Binder Design Against a 3-Hydroxyacyl-CoA Dehydrogenase

The target is a Microbacteriaceae 3-hydroxyacyl-CoA dehydrogenase, or possibly one domain of it. Its site spans a helix and neighboring strands, and the binder is a three-helix miniprotein of 76 residues. Every structure and binding outcome here comes from computation rather than experiment.

Target sequence: MPDPRPLVTNLARCVIEILAGARDIEQIARWVSDEVYRHLLKRCVLATRARSARSASAPRPTFSVGAVRLTEPDAGVVEAVVVMHGRARSRAVAIRLEAMGARWRATAIHVL

Starting binder: DPEEIEELLEELQQDIMSFKANVFKSKNVRKLFAEAIDELKKELPKIKNPEIKEGEKELIAKLEEAIEEIEKYAKR

Predicted complex (target, then binder):
């Protein structure tokens, strides 16, 4: 199995950028379950409508990676928490990965 | 369309509850949150910018709330 640490780190950054409207969800579609994909898509639709109502653009947020904590509680399962430090606030993203053949897929994502 | 927005919000709430159940059922996730909190608290006094410091305090509070939620799932 590939190392899950770079994947959870990249997923956390991408998810935050997707929710901010600054990244296309299709860039991570291969790495998430259908359930996660549909969830993120719904959030993108809502965020797009809110920005349109304000006539606002969606600049790419700037985050640096802070703490990355992960564990493998069972074979083929990774649980992780990624802290992302932004300009004015930090976010945490909790991610569950499950093995799908020879690769990882995120089956749950929760942004704090 | 207000009805579409309401339906979307309801679906999002259901998704969030499902993902919390999948993530927060694990006893190991509580430990990961606690470790992140400890690291953030150790770094907090070193932050000089007050806006950044308040943002870090806000994240710590959210993580502490998440630990409380995880404990509820663990008792089920």
């Amino acid at each position: 199995m590939p190392d899950p640490r770079p994947l959870v780190t990249n997923l956390a950054r991408c998810v935050i950028e997707i929710l901010a409207g600054a990244r296309d969800i299709e860039q991570i579609a291969r790495w998430v379950s259908d359930e996660v994909y549909r969830h993120l898509l719904k959030r993108c639709v809502l965020a797009t409508r809110a920005r349109s109502a304000r006539s606002a653009s969606a600049p790419r947020p700037t985050f640096s990676v802070g703490a990355v904590r992960l564990t493998e509680p069972d074979a083929g399962v990774v649980e992780a928490v990624v802290v992302m430090h932004g300009r004015a606030r930090s976010r945490a993203v909790a991610i569950r990965l499950e093995a799908m053949g020879a690769r990882w897929r995120a089956t749950a994502i929760h942004v704090l | 369309d207000p009805e579409e927005i309401e339906e979307l919000l309801e679906e999002l709430q259901q998704d969030i509850m499902s993902f919390k159940a999948n993530v927060f059922k694990s006893k190991n996730v509580r430990k990961l949150f606690a470790e992140a909190i400890d690291e953030l608290k150790k770094e907090l006094p070193k932050i000089k910018n007050p806006e950044i410091k308040e943002g870090e305090k806000e994240l710590i509070a959210k993580l502490e709330e998440a630990i409380e939620e995880i404990e509820k799932y663990a008792k089920r």

Each candidate is made from the running best, initially the starting binder, and compared with it. Substitutions are always in the binder, and they carry forward only where stated.

1. I to Y at position 5 and L to M at position 8 alter helix 1, where both residues touch target L46 and L8 also meets target K42 and V45. Predicted binding is essentially unchanged. The replacements keep those contacts and Y5 reaches target R49, but binder E4 loses its salt bridge to that arginine.

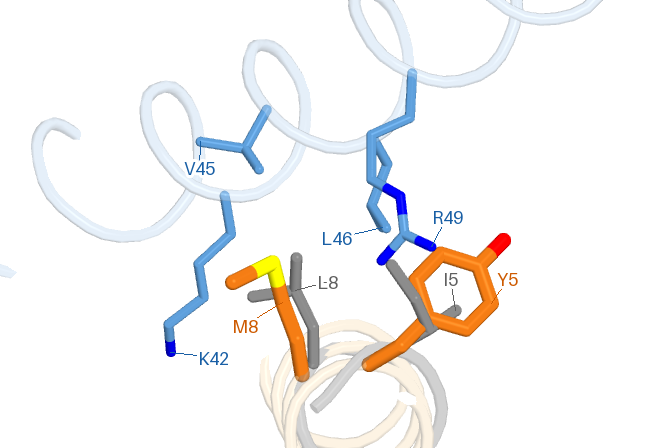
Substitutions at positions 5 (I to Y) and 8 (L to M) beside target K42, V45, L46 and R49, with old side chains gray, new ones orange and target residues blue. The close-ups each come from a single predicted structure, whose polar contacts are dashed; the text goes by what most predictions agree on, which may be fewer bonds.

2. I to D at position 52 replaces a helix 3 residue that grazes target R87 and A88. The candidate underperforms badly in silico, yielding no reliable pose. Such faint contacts cannot explain this; a charge here may disrupt the binder's own packing.

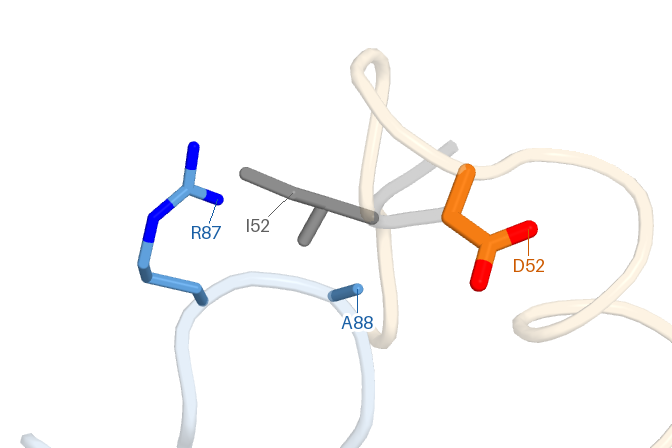
I to D at position 52, overlaid on the earlier pose near target R87 and A88.

3. V to F at position 29 enlarges a helix 2 residue resting against target E79. The modelled interface improves. F29 also reaches target V81 and A94, suggesting that its ring covers a nonpolar patch beyond valine's reach, and binder N28 gains a hydrogen bond to target E79. This becomes the running best.

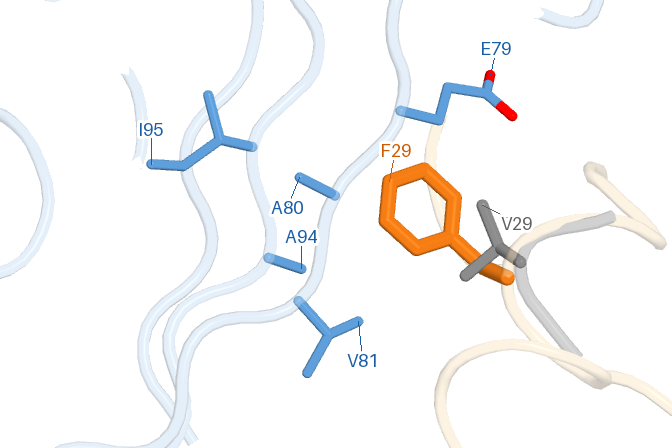
V to F at position 29, with target E79, V81 and A94.

4. F to A at position 29 removes the ring lying on target E79, V81 and A94. Predicted binding is much weaker. Alanine makes no lasting contact, supporting the inference that this patch rewards hydrophobic bulk. F29 stays.

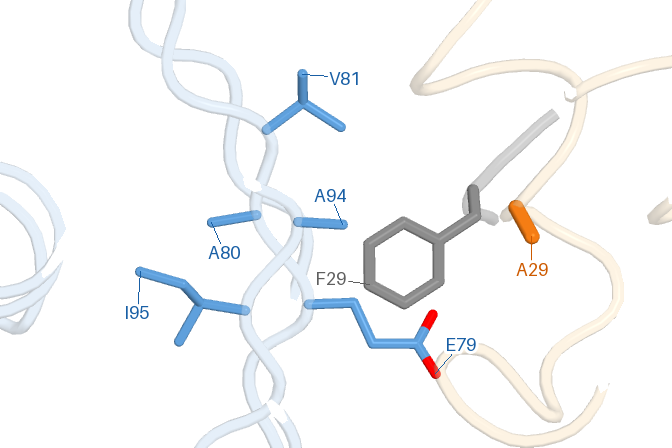
F to A at position 29, with target E79, V81 and A94.

5. L to W at position 9 changes a helix 1 residue touching target L46. The modelled interface holds level. Tryptophan finds no steady partner, so the original contact probably contributes little.

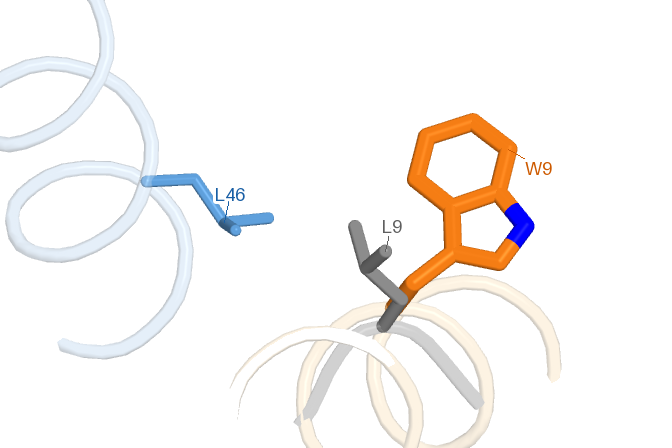
L to W at position 9, near target L46.

6. L to Y at position 8 puts an aromatic ring where leucine meets target K42, V45 and L46. The candidate performs comparably in silico. Y8 only brushes target V45, while binder I16 gains target H39 and R43. Having also accepted methionine, position 8 appears tolerant.

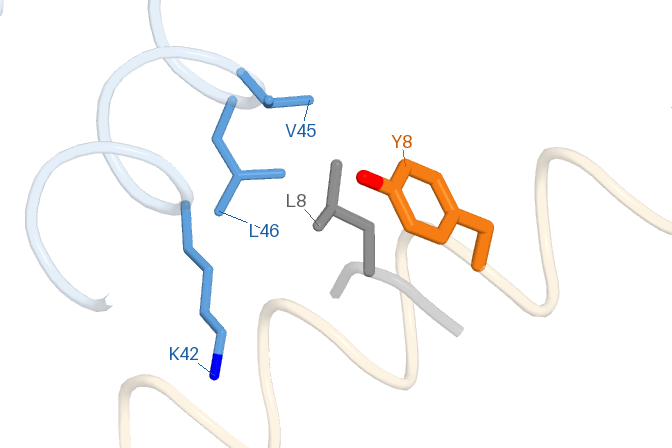
L to Y at position 8, with target K42, V45 and L46.

7. N to M at position 28 accompanies F to W at position 33, both in helix 2. N28 touches target T71 and hydrogen-bonds to target E79; F33 lies on target V81, A94 and L112. The pair is computed to be highly unfavorable, and no dependable pose emerges. Crowding by tryptophan or loss of the hydrogen bond could be responsible, but the two cannot be separated.

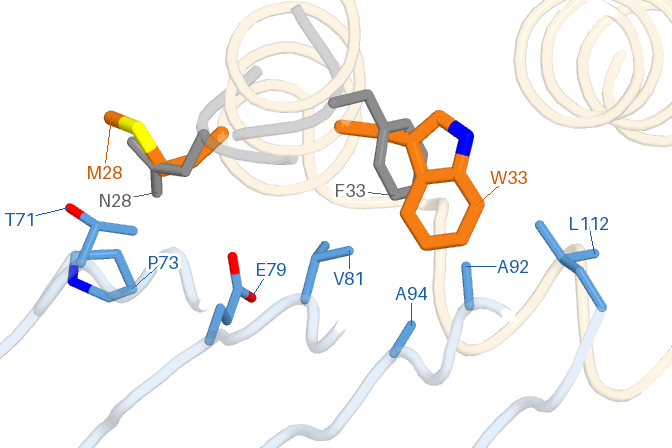
N to M at position 28 and F to W at position 33, with target T71, E79, V81, A94 and L112.

8. S to G at position 26 comes with I to V at position 52. S26, in a loop, hydrogen-bonds to target E79, and I52 skims target R87. Predicted binding hardly moves. G26 loses that bond, which seems dispensable, while V52 grazes target R87 and A88. Unlike aspartate, valine is nonpolar and may preserve the binder's packing.

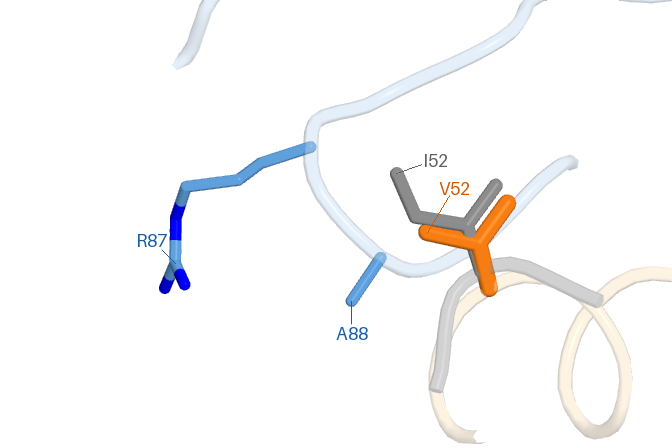
I to V at position 52, near target R87 and A88.

9. S to D at position 18 is paired with E to R at position 56. S18, in helix 1, has no stable target contact; E56, in helix 3, hydrogen-bonds to target H85 and S90. The candidate outperforms the running best in silico and replaces it. D18 hydrogen-bonds to target H110, and R56 both bonds to and lies against target H85. The pose shifts, with binder L8 leaving the target helix and binder E11 forming a salt bridge to target R43. The new polar pairings plausibly help, though neither substitution can be credited alone.

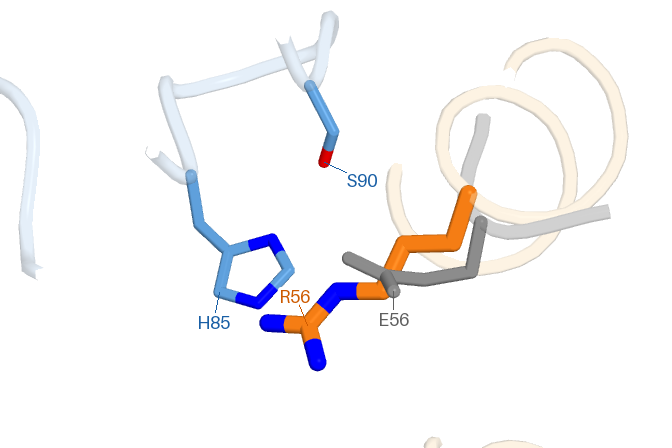
E to R at position 56, with target H85 and S90.

10. E to S at position 4 shortens a helix 1 residue now touching target A53. The substitution is computed to be neutral. Serine keeps that contact, so the charge seems unnecessary in this pose.

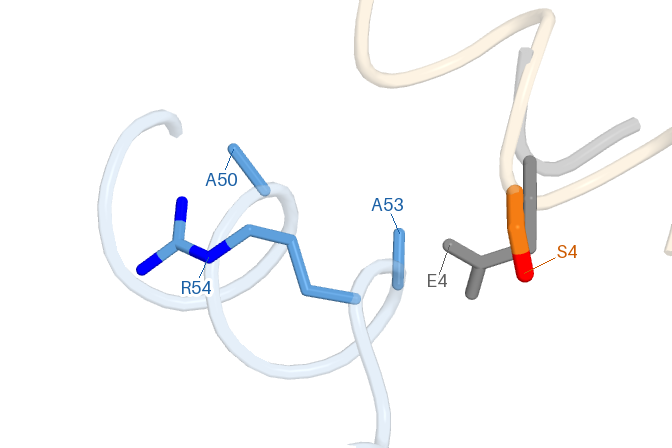
E to S at position 4, with target A50, A53 and R54.

11. L to A at position 32 trims a helix 2 residue nestled among target R69, L70, T71, E79, A80 and V81. The modelled interface deteriorates. Alanine retains only target V81, the pose shifts, and binder E11 loses its salt bridge. Leucine likely anchors the helix across these strands.

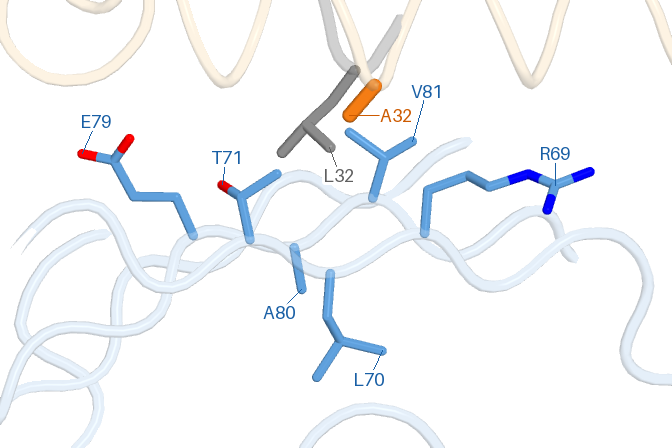
L to A at position 32, with target R69 to T71 and E79 to V81.

12. A to H at position 36 and E to D at position 39 alter helix 2. A36 lightly touches target A67, R69, V81 and V83; E39 meets target A67 and forms a salt bridge with target R69. Predicted binding stays about the same. H36 settles against alanine's neighbors and hydrogen-bonds to the target V81 backbone, while D39 keeps the bridge. The pose shifts and binder E11 loses target R43, perhaps offsetting the gains.

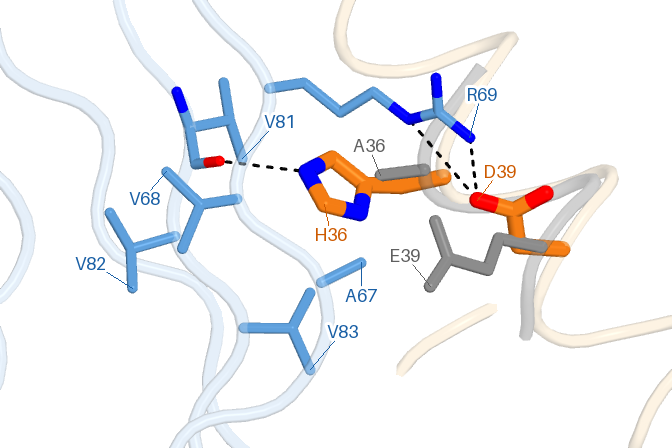
A to H at position 36 and E to D at position 39, with target A67, R69, V81 and V83.

13. K to L at position 62 replaces a helix 3 lysine that sits near the positively charged target R89. Predicted binding is stronger, making this the running best. L62 only grazes target L112, so relief of charge repulsion is a likelier explanation than new packing.

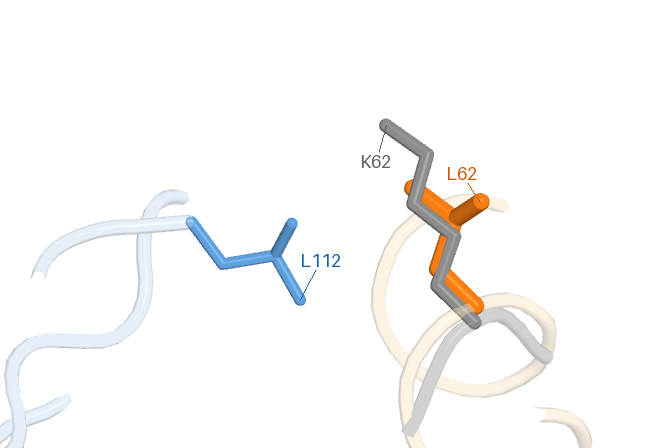
K to L at position 62, near target L112.

14. L to A at position 32 is tried with L62 in place, again shortening the side chain that spans target R69 to T71 and E79 to V81. The modelled interface deteriorates sharply. Only target V81 remains in contact with alanine, and helix 1 loses contacts too, consistent with an anchoring role for leucine.

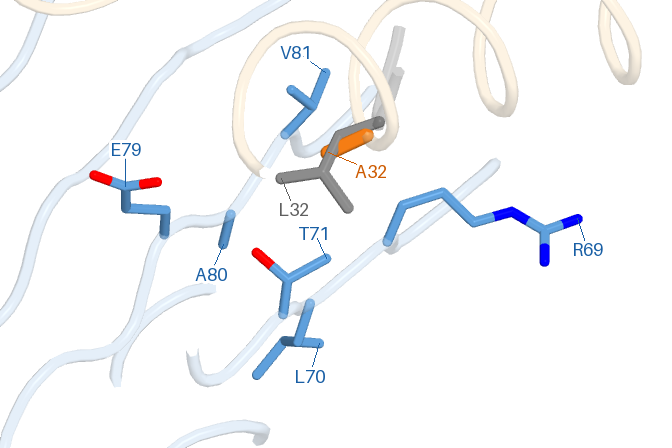
L to A at position 32, with target R69, T71, E79 and V81.

15. L to A at position 32 is combined with E to S at position 71. L32 covers the same target strands, while E71, in helix 3, has no steady partner. The candidate falls far short in silico. A32 merely brushes target R69, T71 and V81, and S71 remains unengaged. Losing leucine is probably explanation enough.

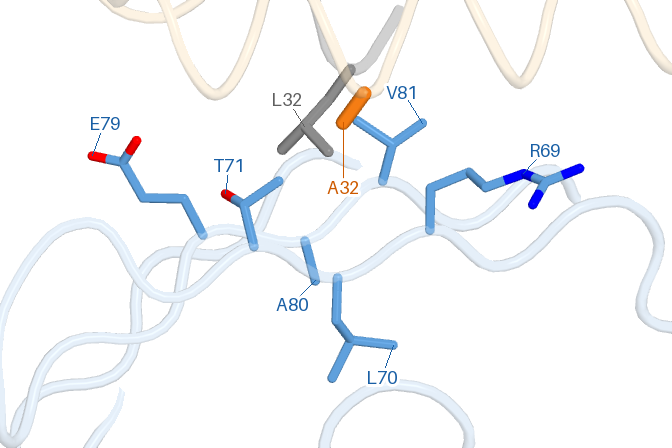
L to A at position 32, amid target R69, T71 and V81.

16. K to V at position 25 changes a loop residue with no persistent target contact. The substitution is computed to be unfavorable. Valine makes no such contact either, yet the pose shifts and binder E11 leaves target R43. Direct contacts offer no explanation; a beta-branched side chain may reshape the loop.

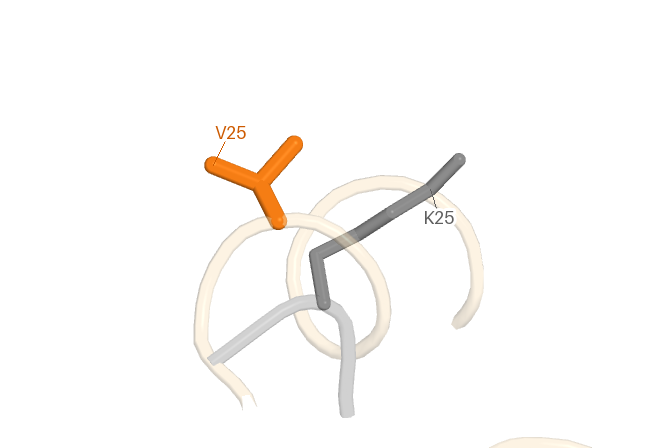
K to V at position 25, with the old binder overlaid on the new pose and no target residue close enough to draw.

17. N to T at position 28 modifies a helix 2 residue that now just skims target P73 and E79. The modelled interface is about equal. Threonine rests against target E79, suggesting that another small polar residue serves as well.

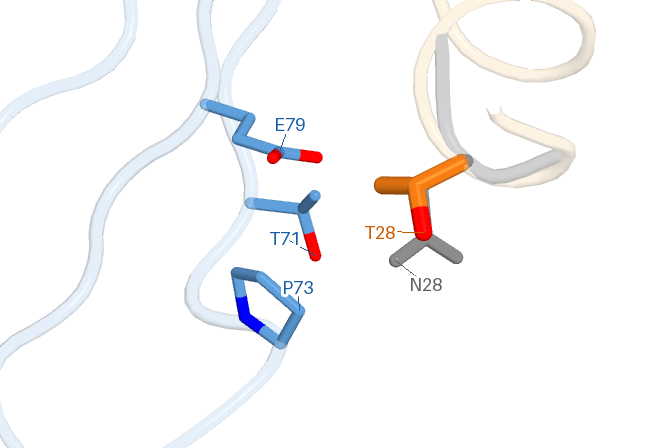
N to T at position 28, with target T71, P73 and E79.

The overall best is candidate 13, carrying V to F at position 29, S to D at position 18, E to R at position 56 and K to L at position 62. Its interface is predicted with confidence, and it far outperforms the starting binder in silico.

Final binder: DPEEIEELLEELQQDIMDFKANVFKSKNFRKLFAEAIDELKKELPKIKNPEIKEGRKELIALLEEAIEEIEKYAKR

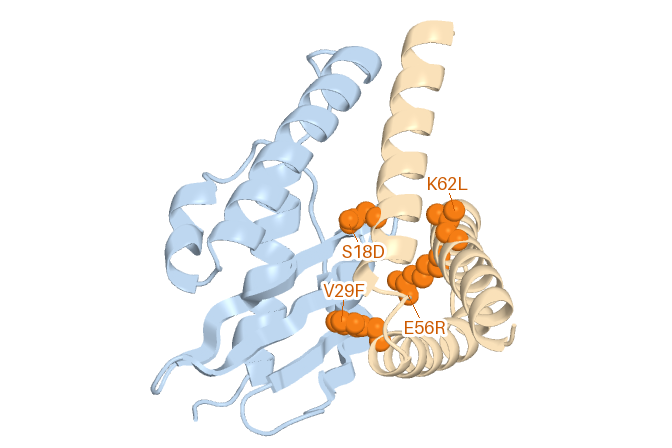
The final complex, with the target pale blue, the binder pale orange and side chains differing from the start as orange spheres.

The predictions chiefly favor hydrophobic coverage of the target's strands. Binder position 32 needs a substantial nonpolar side chain such as leucine between target R69 and V81, and position 29 benefits from phenylalanine reaching target A94. Binder F33 covers target V81, A92 and A94, although its contribution is not isolated.

Around this core, the favored design places binder D18 against target H110 and binder R56 against target H85, a pair supported only jointly. Acidic binder residues E11 and D15 meet target R43, and binder E39 meets target R69. Position 62 does better with leucine than with a positive charge near target R89, while positions 4, 5, 8 and 9 tolerate the replacements tried.

The predictions argue against alanine at binder position 29 or 32, aspartate at 52, valine at 25, and methionine at 28 together with tryptophan at 33. Extra contacts alone do not ensure stronger predicted binding, especially when the pose shifts and others are lost.